The target is a mannan-binding protein domain-containing protein from Bacteria, and the sequence used may be only one domain of it.

Target sequence: MAKFTVDVPAGPIFNQEDAEKKCPIVCAAHLGKWNGQWTTVVPGAMSVCGCEYDTDNTGTTELILDVVAGPIWNQDDAKVKCPIVCASYGGEWTGEWHTPEETWGKMSVCQCKFKF

The starting design is an 80-residue helical minibinder.

Starting design: SRLEREIRRLLRENPEARRLGLRMLRLLREGRMSRHLYAEAIQESSRIAMKIIMAGDWRMLEKFAKIMAKLRDMYEAAHQ

Backbone model:
């Protein structure tokens, strides 16, 4: 049985008590389960929750998710960063990325493919 | 069903979320939710959740999360 965890944007989270309220909700909305980990990526504006997914490790089904990365400035930058980001979560980069408007210059996302 | 009425009520303001919830429920009740279809549902739920989070709409996020948690539990029970 295999599991993987991805960091999911949650909006601001101010402390551990706040995370314990917010992250279970954030992860459930993504059909995942909070793994107990959270980190602030943009102080006062954006934190991430670690959302866990349980796979049967068959490798025959694909799941494509947007995964949090540090700032990415252009396509050449993405080609360097996104393969590394996706691999660290156990996935492969699809070639797609973007920067959410709220996190301009602070946080981008890489689209990663995971096998089920 | 009670869950179907809950989905329609709680996700009234977000037609995209409501459609996903109703589709997932139908597939789960009919025993037609394959691993492939569930992976597609995770992708769509993540895209919808991201929109709600970025809009700062915590009330809608809580409603959506409640429904998604129940559907996830149904899937896991059927695929132990």
């Amino acid at each position: 049985m295999a599991k993987f965890t991805v960091d999911v944007p949650a909006g601001p989270i101010f402390n551990q008590e706040d995370a314990e309220k917010k992250c279970p909700i954030v992860c459930a909305a993504h059909l995942g389960k909070w793994n107990g980990q959270w980190t602030t990526v943009v102080p006062g504006a954006m934190s991430v929750c670690g959302c866990e997914y349980d796979t049967d490790n068959t490798g025959t089904t694909e799941l494509i998710l947007d995964v949090v990365a540090g700032p990415i400035w252009n396509q050449d930058d993405a080609k360097v960063k996104c393969p590394i980001v996706c691999a660290s979560y156990g996935g492969e980069w699809t070639g797609e990325w973007h920067t959410p408007e709220e996190t301009w210059g602070k946080m981008s996302v890489c689209q990663c493919k995971f096998k089920f | 069903s009670r869950l179907e009425r809950e989905i329609r009520r709680l996700l009234r303001e977000n037609p995209e979320a409501r459609r996903l919830g109703l589709r997932m429920l139908r597939l789960l009740r009919e025993g037609r939710m394959s691993r492939h279809l569930y992976a597609e549902a995770i992708q769509e739920s993540s895209r919808i959740a991201m929109k709600i989070i970025m809009a700062g709409d915590w009330r809608m996020l809580e409603k959506f999360a409640k429904i998604m948690a129940k559907l996830r539990d149904m899937y896991e029970a059927a695929h132990q």

It sat on the target mainly through its helices 3 and 4. Along helix 3, Ile42, Ala39 and Gln43 met the target's Leu63 region, Arg35 paired with the target's Asp56, and Met50, Ile53 and Met54 lay around the target's Pro9. Along helix 4, Trp58, Leu61, Phe64, Ala65 and Met68 covered the target helix containing Ile25, Ala28 and Ala29, while Arg72 reached the loop at Leu31 to Lys33. Every structure and every outcome below was computed, and none has been tested by experiment.

### Ser45Gln

Ser45, in helix 3, rested against the target's Leu31. The mutation replaced a small side chain with a longer, still polar one. For the binder carrying Ser45Gln, the association with the target was predicted to be disfavored relative to the current lead, which remained the starting design. The variant's placement was too uncertain to read new contacts. Glutamine's extra size may have been hard to fit beside Leu31.

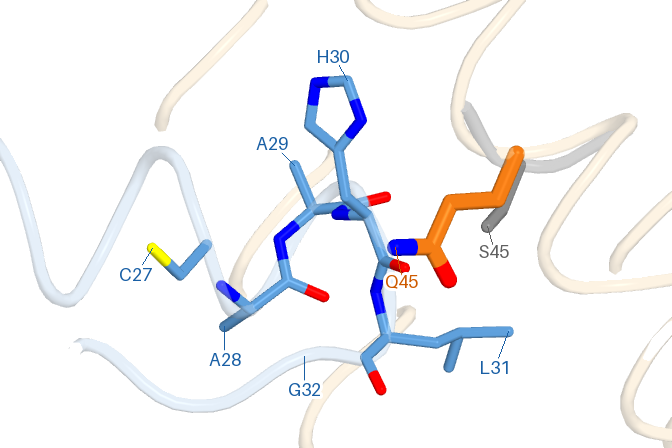
Ser45Gln laid onto the earlier design's pose, with the old side chain gray, the new one orange and target residues Cys27, Ala28, Ala29, His30, Leu31 and Gly32 blue. Here and below, any dashes link polar atoms that lie close in one sampled model; the description keeps to bonds found in a majority of the models.

### Tyr38Phe/Gln43Asn/Glu62Asn/Arg72Lys

Tyr38 made only slight contact with the target's Leu31. Gln43 lay against the target's Leu63 and Ile64, and its side chain hydrogen-bonded to the backbone of Ile64. In helix 4, Glu62 touched the target's Ile25, and Arg72 covered Leu31 and Lys33 while hydrogen-bonding to the backbone of Gly32. Binding was evaluated for this variant, which was predicted to hurt binding, so the current lead was unchanged. No reliable pose emerged. The shorter Asn43 may have reached the target strand less well, but the four mutations cannot be separated.

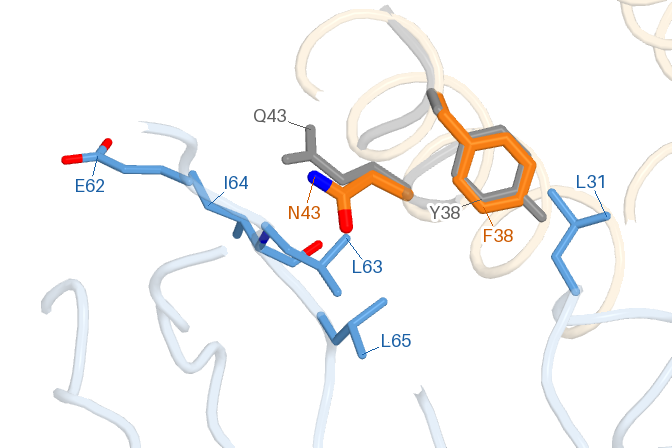
Gln43Asn and Tyr38Phe laid onto the earlier design's pose, near target residues Leu31, Glu62, Leu63, Ile64 and Leu65.

### Gln43Val/Ser46Arg/Leu61Lys/Met68Arg

Gln43 held its place on the target's Leu63 and Ile64. Ser46 hydrogen-bonded to the target's His30, Leu61 covered Ile25, and Met68 covered Ala29 and Leu31. This variant put a nonpolar residue at 43 and positive charges at the other three positions. Versus the current lead, it was predicted to bind worse, and the starting design was kept. The new contacts could not be read with confidence. Placing charge where Leu61 and Met68 had met nonpolar target residues is a plausible cause, though not an isolated one.

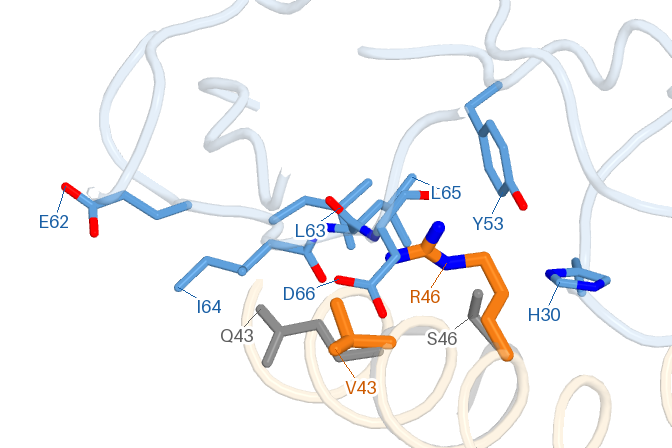
Ser46Arg and Gln43Val laid onto the earlier design's pose, near target residues His30, Tyr53, Glu62, Leu63, Ile64, Leu65 and Asp66.

### Ala39Gly/Phe64Leu

Ala39, in helix 3, touched the target's Leu63, and Phe64, in helix 4, lay against the target's Ala29. Both mutations removed side-chain bulk. For the binder carrying Ala39Gly/Phe64Leu, the association with the target was predicted to be disfavored relative to the current lead, so nothing was carried forward. The modelled pose was not dependable. Lost nonpolar surface may have contributed, but the pair does not show which position mattered more.

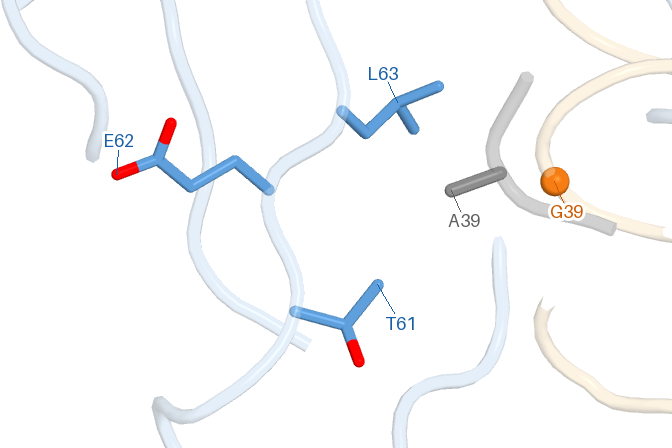
Ala39Gly laid onto the earlier design's pose, near target residues Thr61, Glu62 and Leu63.

### Gln43Val

Here one mutation was tried alone in the starting design. Gln43 contacted the target's Leu63 and Ile64 and hydrogen-bonded to the backbone of Ile64. Binding was evaluated for Gln43Val, which was predicted to help binding by a large margin, and the variant became the current lead. Val43 kept Ile64 but lost the hydrogen bond and Leu63. Elsewhere, Ala39 gained the target's Phe116, while Arg35 lost its salt bridge with Asp56. These contacts do not clearly explain so large a gain.

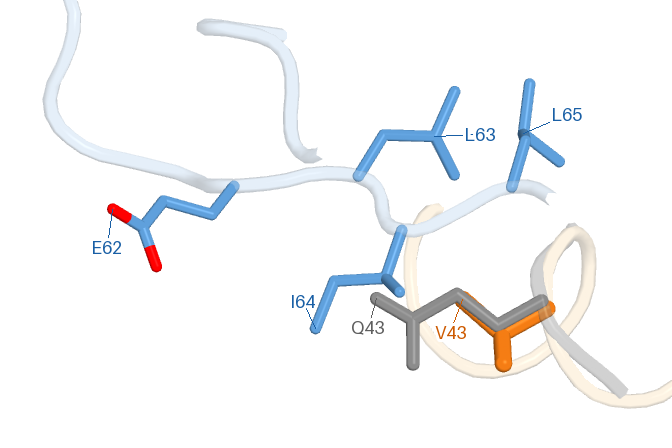
Gln43Val near target residues Glu62, Leu63, Ile64 and Leu65.

### Tyr38Thr/Met68Glu

In the current lead, Tyr38 lay against the target's Leu31 and Phe116, and Met68 against Ala29 and Leu31. This variant shortened the first side chain and gave the second a negative charge. Versus the current lead, it was predicted to bind far worse, and Gln43Val remained the lead. No trustworthy pose was available. A charged Glu68 facing nonpolar target residues probably fitted poorly, although Tyr38Thr may also have contributed.

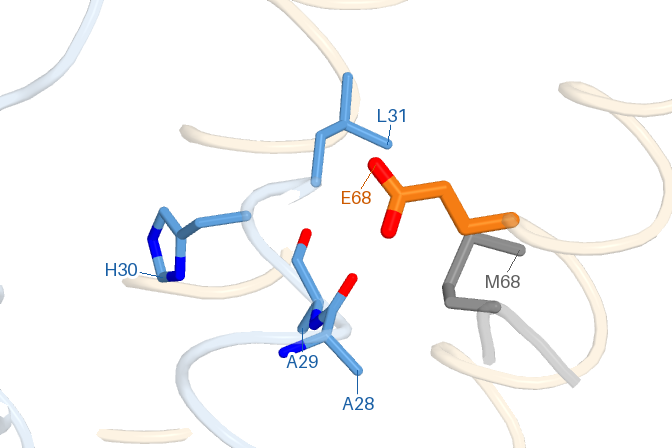
Met68Glu near target residues Ala28, Ala29, His30 and Leu31.

### Ile42Glu/Glu76Pro

Ile42 occupied a nonpolar patch formed by the target's Leu31, Tyr53, Leu63 and Phe116. Glu76, in helix 4, formed a salt bridge with the target's Lys33 but also lay near the like-charged Asp54. For the binder carrying Ile42Glu/Glu76Pro, the association with the target was predicted to be strongly disfavored relative to the current lead, which stayed in place. The contacts of the new residues were unclear. Charge at position 42 was a likely mismatch with that patch, but the pairing leaves the share of each mutation open.

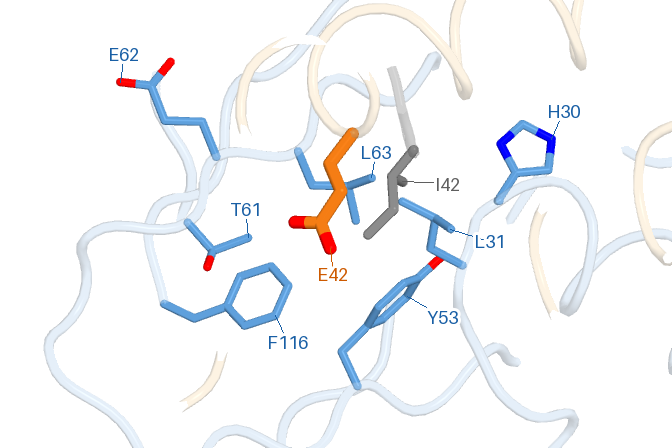
Ile42Glu near target residues His30, Leu31, Tyr53, Thr61, Glu62, Leu63 and Phe116.

### His36Asn/Ile53Phe

His36 made marginal contact with the target's Thr61, while Ile53 sat against Pro9 and Ala10. Binding was evaluated for His36Asn/Ile53Phe, which was predicted to hurt binding badly, so the lead did not change. Asn36 shifted its light contact to Thr60. Phe53 reached more of the target, adding Gly11 and Met46, while Met54 lost Met46 and Leu61 gained Ala29. The bulkier aromatic ring may have disturbed its surroundings; more contacts did not bring a better prediction.

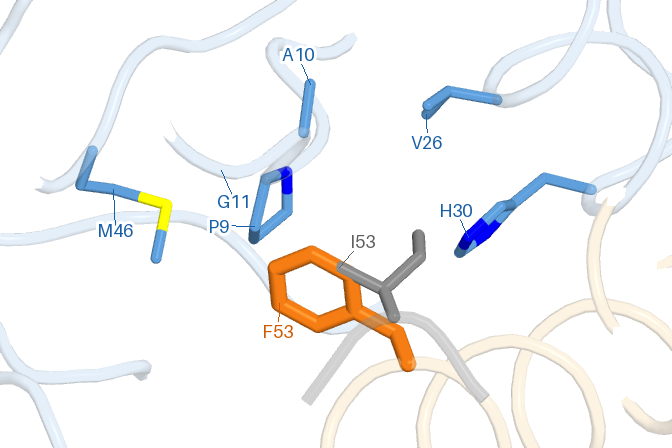
Ile53Phe near target residues Pro9, Ala10, Gly11, Val26, His30 and Met46.

### Tyr38Met/Val43Gln/Ser45Ala/Ala65Gly

Tyr38 touched the target's Leu31 and Phe116, and Val43 touched Ile64. Ser45 lay on Leu31 and hydrogen-bonded to the backbone of Ala29. Ala65, in helix 4, met Ile25, Ala28 and Ala29. This variant also returned position 43 to its original glutamine. Versus the current lead, it was predicted to bind better, and all four mutations were carried forward. Met38, Gln43 and Ala45 kept the nonpolar contacts, although Ala45 lost the hydrogen bond. Gly65 touched its three neighbors only lightly, and Leu61 lost Ile25. Reduced bulk at 65 may have eased the fit, but the gain belongs to the set.

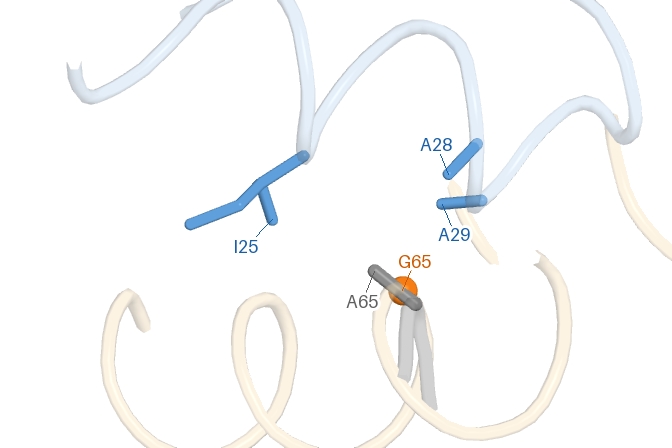
Ala65Gly near target residues Ile25, Ala28 and Ala29.

### Arg47Lys/Ala49Ser/Ile52Leu/Gly65Ala

Arg47 and Ile52 had no lasting contact with the target. Ala49 lay against the target's Ala29 and His30, and Gly65 lightly touched Ile25, Ala28 and Ala29. For the binder carrying these four mutations, the association with the target was predicted to be strongly disfavored relative to the current lead, so Gly65 and the others stayed. Ser49 gained a hydrogen bond to the backbone of Ala29, and Ala65 made fuller contact. However, Ser46 lost its hydrogen bond to His30, Met54 lost Pro9, and Arg72 came near the like-charged Lys33. Those changes may have outweighed the gains; no single mutation can be blamed.

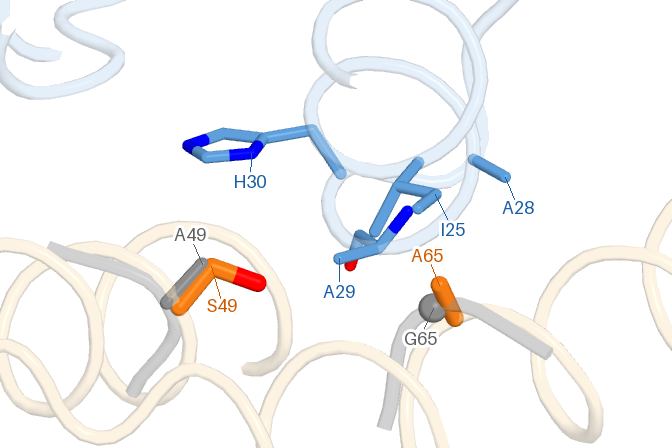
Gly65Ala and Ala49Ser near target residues Ile25, Ala28, Ala29 and His30.

### Phe64Leu

Phe64, in helix 4, lay against the target's Ala29. This time its replacement by leucine was tested alone. Binding was evaluated for Phe64Leu, which was predicted to hurt binding by a large margin, and the current lead kept its phenylalanine. The position of Leu64 could not be resolved reliably. Leucine is also nonpolar, so the loss of the larger aromatic ring is the more likely problem.

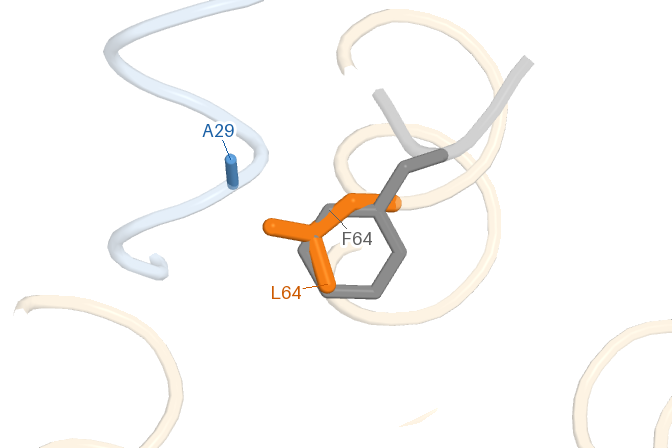
Phe64Leu near target residue Ala29.

### Arg35Phe/Gln43Arg/Leu61Ile/Glu76Leu

Arg35 contacted the target's Asp56 and Phe116 and hydrogen-bonded to the backbone of Phe116. Gln43 met Ile64, Leu61 brushed Ile25, Val26 and Ala29, and Glu76 paired with Lys33 near Asp54. Versus the current lead, this variant was predicted to bind far worse, and it was set aside. Phe35 met Thr55, Asp56 and Thr61, Arg43 stayed on Ile64, Ile61 met Ala29, and Leu76 made slight contact with Asp54. Arg72 gained Gly32, but Met38 and Ala39 lost Phe116, and Met54 lost Glu102. Losing the positive charge near Asp56 may have mattered, among four simultaneous mutations.

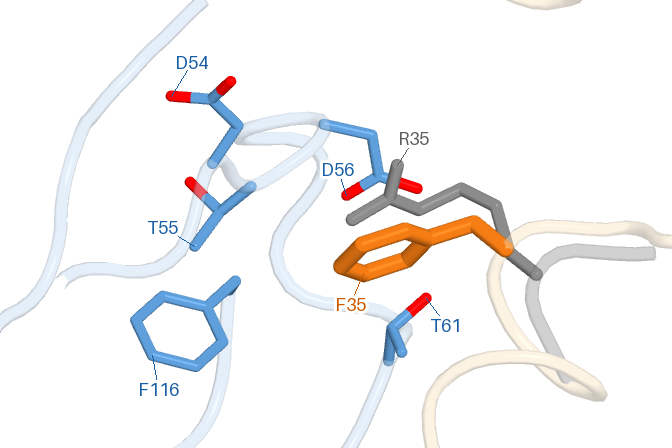
Arg35Phe near target residues Asp54, Thr55, Asp56, Thr61 and Phe116.

### Ile53Val/Leu61Ala/Gly65Val/Ala69Ile

Ile53 rested on the target's Pro9 and Ala10. In helix 4, Leu61 lightly met Ile25, Val26 and Ala29, Gly65 lightly met Ile25, Ala28 and Ala29, and Ala69 grazed Ala28. For the binder carrying this set, the association with the target was predicted to be strongly disfavored relative to the current lead, which was retained. The new contacts were not dependable. Added bulk at 65 and 69 may have crowded the target helix, but the set does not identify a single cause.

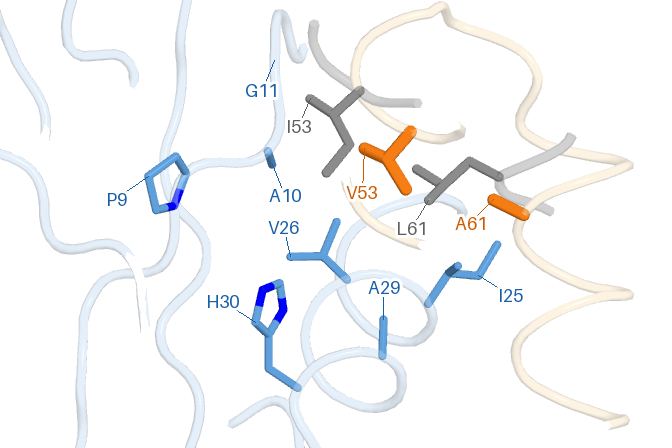
Ile53Val and Leu61Ala near target residues Pro9, Ala10, Gly11, Ile25, Val26, Ala29 and His30.

### Trp58Glu

Trp58, near the start of helix 4, covered the target's Lys22 and Ile25. The mutation replaced a large aromatic side chain with a smaller, negatively charged one. Binding was evaluated for Trp58Glu, which was predicted to hurt binding severely, so tryptophan remained in the lead. Glu58 kept only a faint contact, with Pro12, and Met38, Ala39 and Ile42 all lost Phe116. The missing aromatic surface was probably costly, and a negative charge near Lys22 did not make up for it.

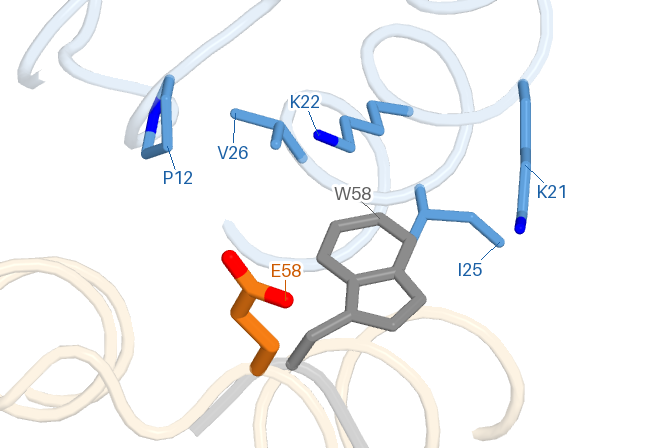
Trp58Glu near target residues Pro12, Lys21, Lys22, Ile25 and Val26.

### Glu76Thr

Glu76 formed a salt bridge with the target's Lys33 but lay close to the negatively charged Asp54. Threonine removed the charge. Versus the current lead, Glu76Thr was predicted to bind about equally well, and it was not carried forward. Thr76 had no lasting contact with the target, and Arg72 lost Lys33. The lost attraction to Lys33 may have been offset by relief from repulsion at Asp54.

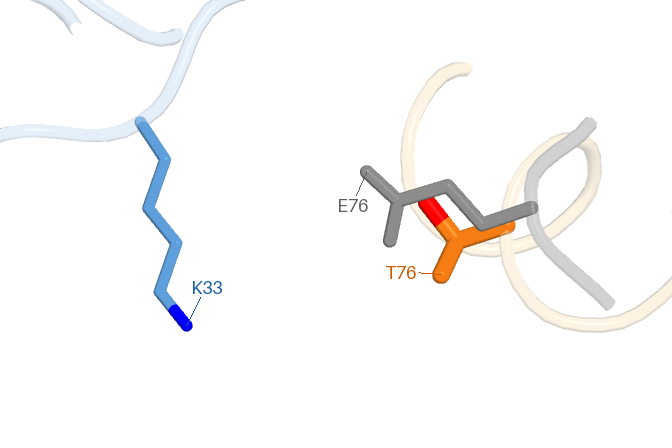
Glu76Thr near target residue Lys33.

### Gly65Met

Gly65 ran close to the target's Ile25, Ala28 and Ala29 with only light contact. Methionine placed a long nonpolar side chain there. For the binder carrying Gly65Met, the association with the target was predicted to be strongly disfavored relative to the current lead, and glycine was kept. The pose was too uncertain to give new contacts. The likely problem was size, since the surrounding target residues are themselves nonpolar.

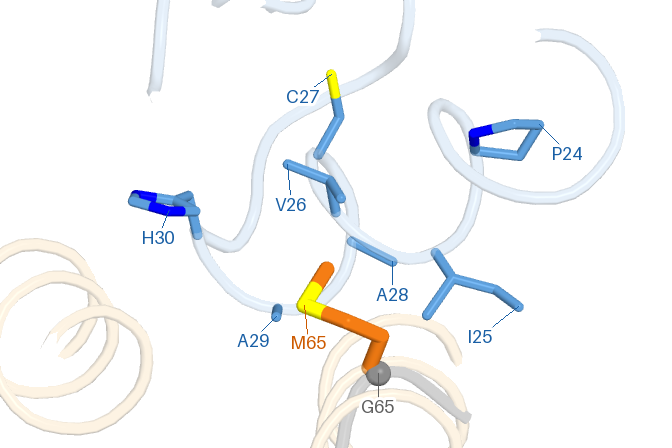
Gly65Met laid onto the earlier design's pose, near target residues Pro24, Ile25, Val26, Cys27, Ala28, Ala29 and His30.

### Gln43Glu/Ile53Thr

Gln43 touched the target's Ile64, and Ile53 lay on Pro9 and Ala10. One mutation introduced a negative charge, and the other a smaller, partly polar side chain. Binding was evaluated for Gln43Glu/Ile53Thr, which was predicted to help binding, and both mutations entered the current lead. Glu43 contacted Leu63 and Ile64 and hydrogen-bonded to the backbone of Ile64. Thr53 kept Pro9 and Ala10, and Glu76 no longer lay close to Asp54. The new hydrogen bond may have helped, though the pair was not separated.

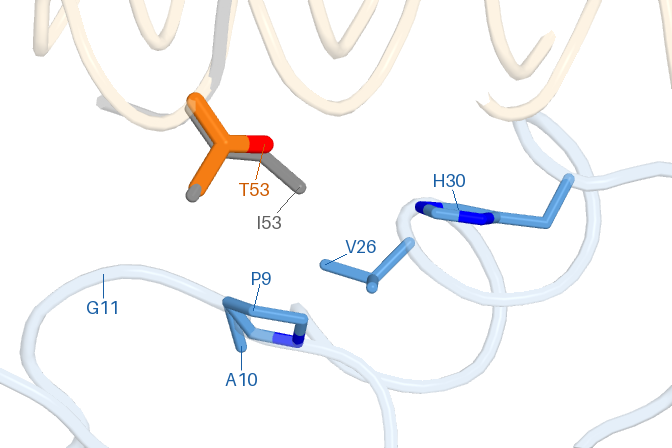
Ile53Thr near target residues Pro9, Ala10, Gly11, Val26 and His30.

### Leu61Met

Leu61 made light contact with the target's Ile25, Val26 and Ala29. Methionine kept the position nonpolar but more flexible. Versus the current lead, Leu61Met was predicted to bind about equally well, and leucine was retained. Met61 settled against Val26, and Trp58 gained the same residue. Thr53 gained Met46 and a hydrogen bond to the backbone of Pro9, while Glu62 lost Ile25. The similar nonpolar character of the two side chains fits the small effect.

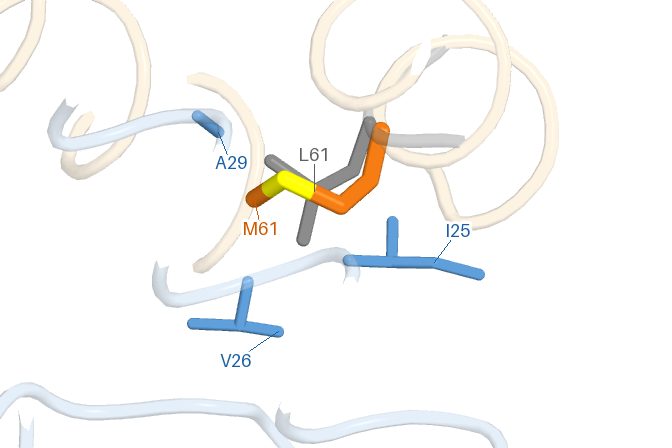
Leu61Met near target residues Ile25, Val26 and Ala29.

### Met68Val

Met68, in helix 4, covered the target's Ala29 and Leu31. Valine remained nonpolar but was shorter. For the binder carrying Met68Val, the association with the target was predicted to be strongly disfavored relative to the current lead, and methionine stayed. Val68 still touched both residues, and Leu61 gained Ala29. Met38 lost Phe116, however, and Arg72 came near the like-charged Lys33. The shorter side chain may have filled the site less well.

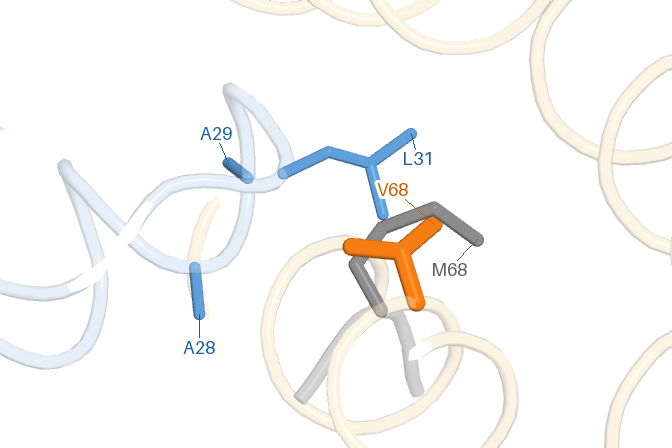
Met68Val near target residues Ala28, Ala29 and Leu31.

### The best design

The overall best was the lead formed by Gln43Glu/Ile53Thr. It differed from the starting design by Tyr38Met, Gln43Glu, Ser45Ala, Ile53Thr and Ala65Gly, and it was predicted to bind far better.

Final design: SRLEREIRRLLRENPEARRLGLRMLRLLREGRMSRHLMAEAIEEASRIAMKITMAGDWRMLEKFGKIMAKLRDMYEAAHQ

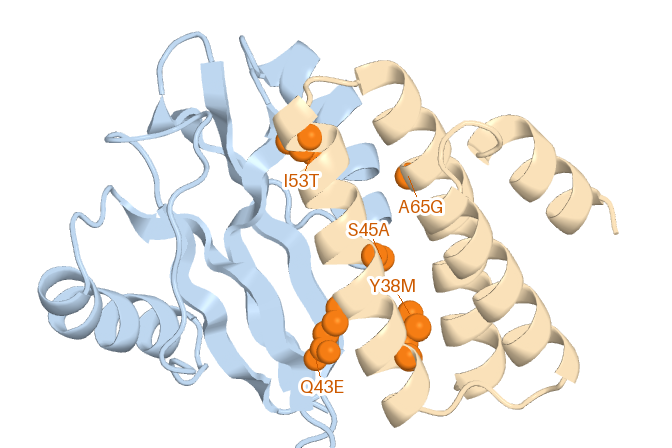
The whole final complex, with the target pale blue, the binder pale orange and the side chains that differ from the start shown as orange spheres.

### What this target wants from a binder

The predictions favor a largely nonpolar helix 4 laid along the target's Ile25 to Leu31. The clearest evidence comes from single mutations: Trp58 should stay large and aromatic, Phe64 should stay aromatic, and Met68 should keep its long nonpolar side chain. At 65, close to the target helix, the predictions favor glycine; methionine was strongly disfavored alone, while the other evidence there came from combinations. Leucine and methionine served about equally at 61.

On helix 3, Ile42 fits the nonpolar patch of Leu31, Tyr53, Leu63 and Phe116, and a charge there looks unwise, though it was tried only alongside another mutation. Position 38 appears to suit a sizeable nonpolar side chain such as methionine, again on combined evidence. Position 45 favors something small, since glutamine was disfavored alone. Position 43 is more permissive: valine was a large gain in the starting design, yet glutamine and then glutamate appeared in later improved sets. At 53, threonine belonged to an improved pair, whereas phenylalanine and valine appeared only in losing combinations.

At the polar edge, Arg35 near Asp54 and Asp56, Ser46 beside His30, and Arg72 at the Gly32 loop are sensible residues to keep, although their replacements were never tested alone. Glu76 pairs with Lys33 but seems dispensable. Above all, the predictions advise against putting charge into the nonpolar surface, trimming its large anchors, or adding bulk where helix 4 runs close to the target.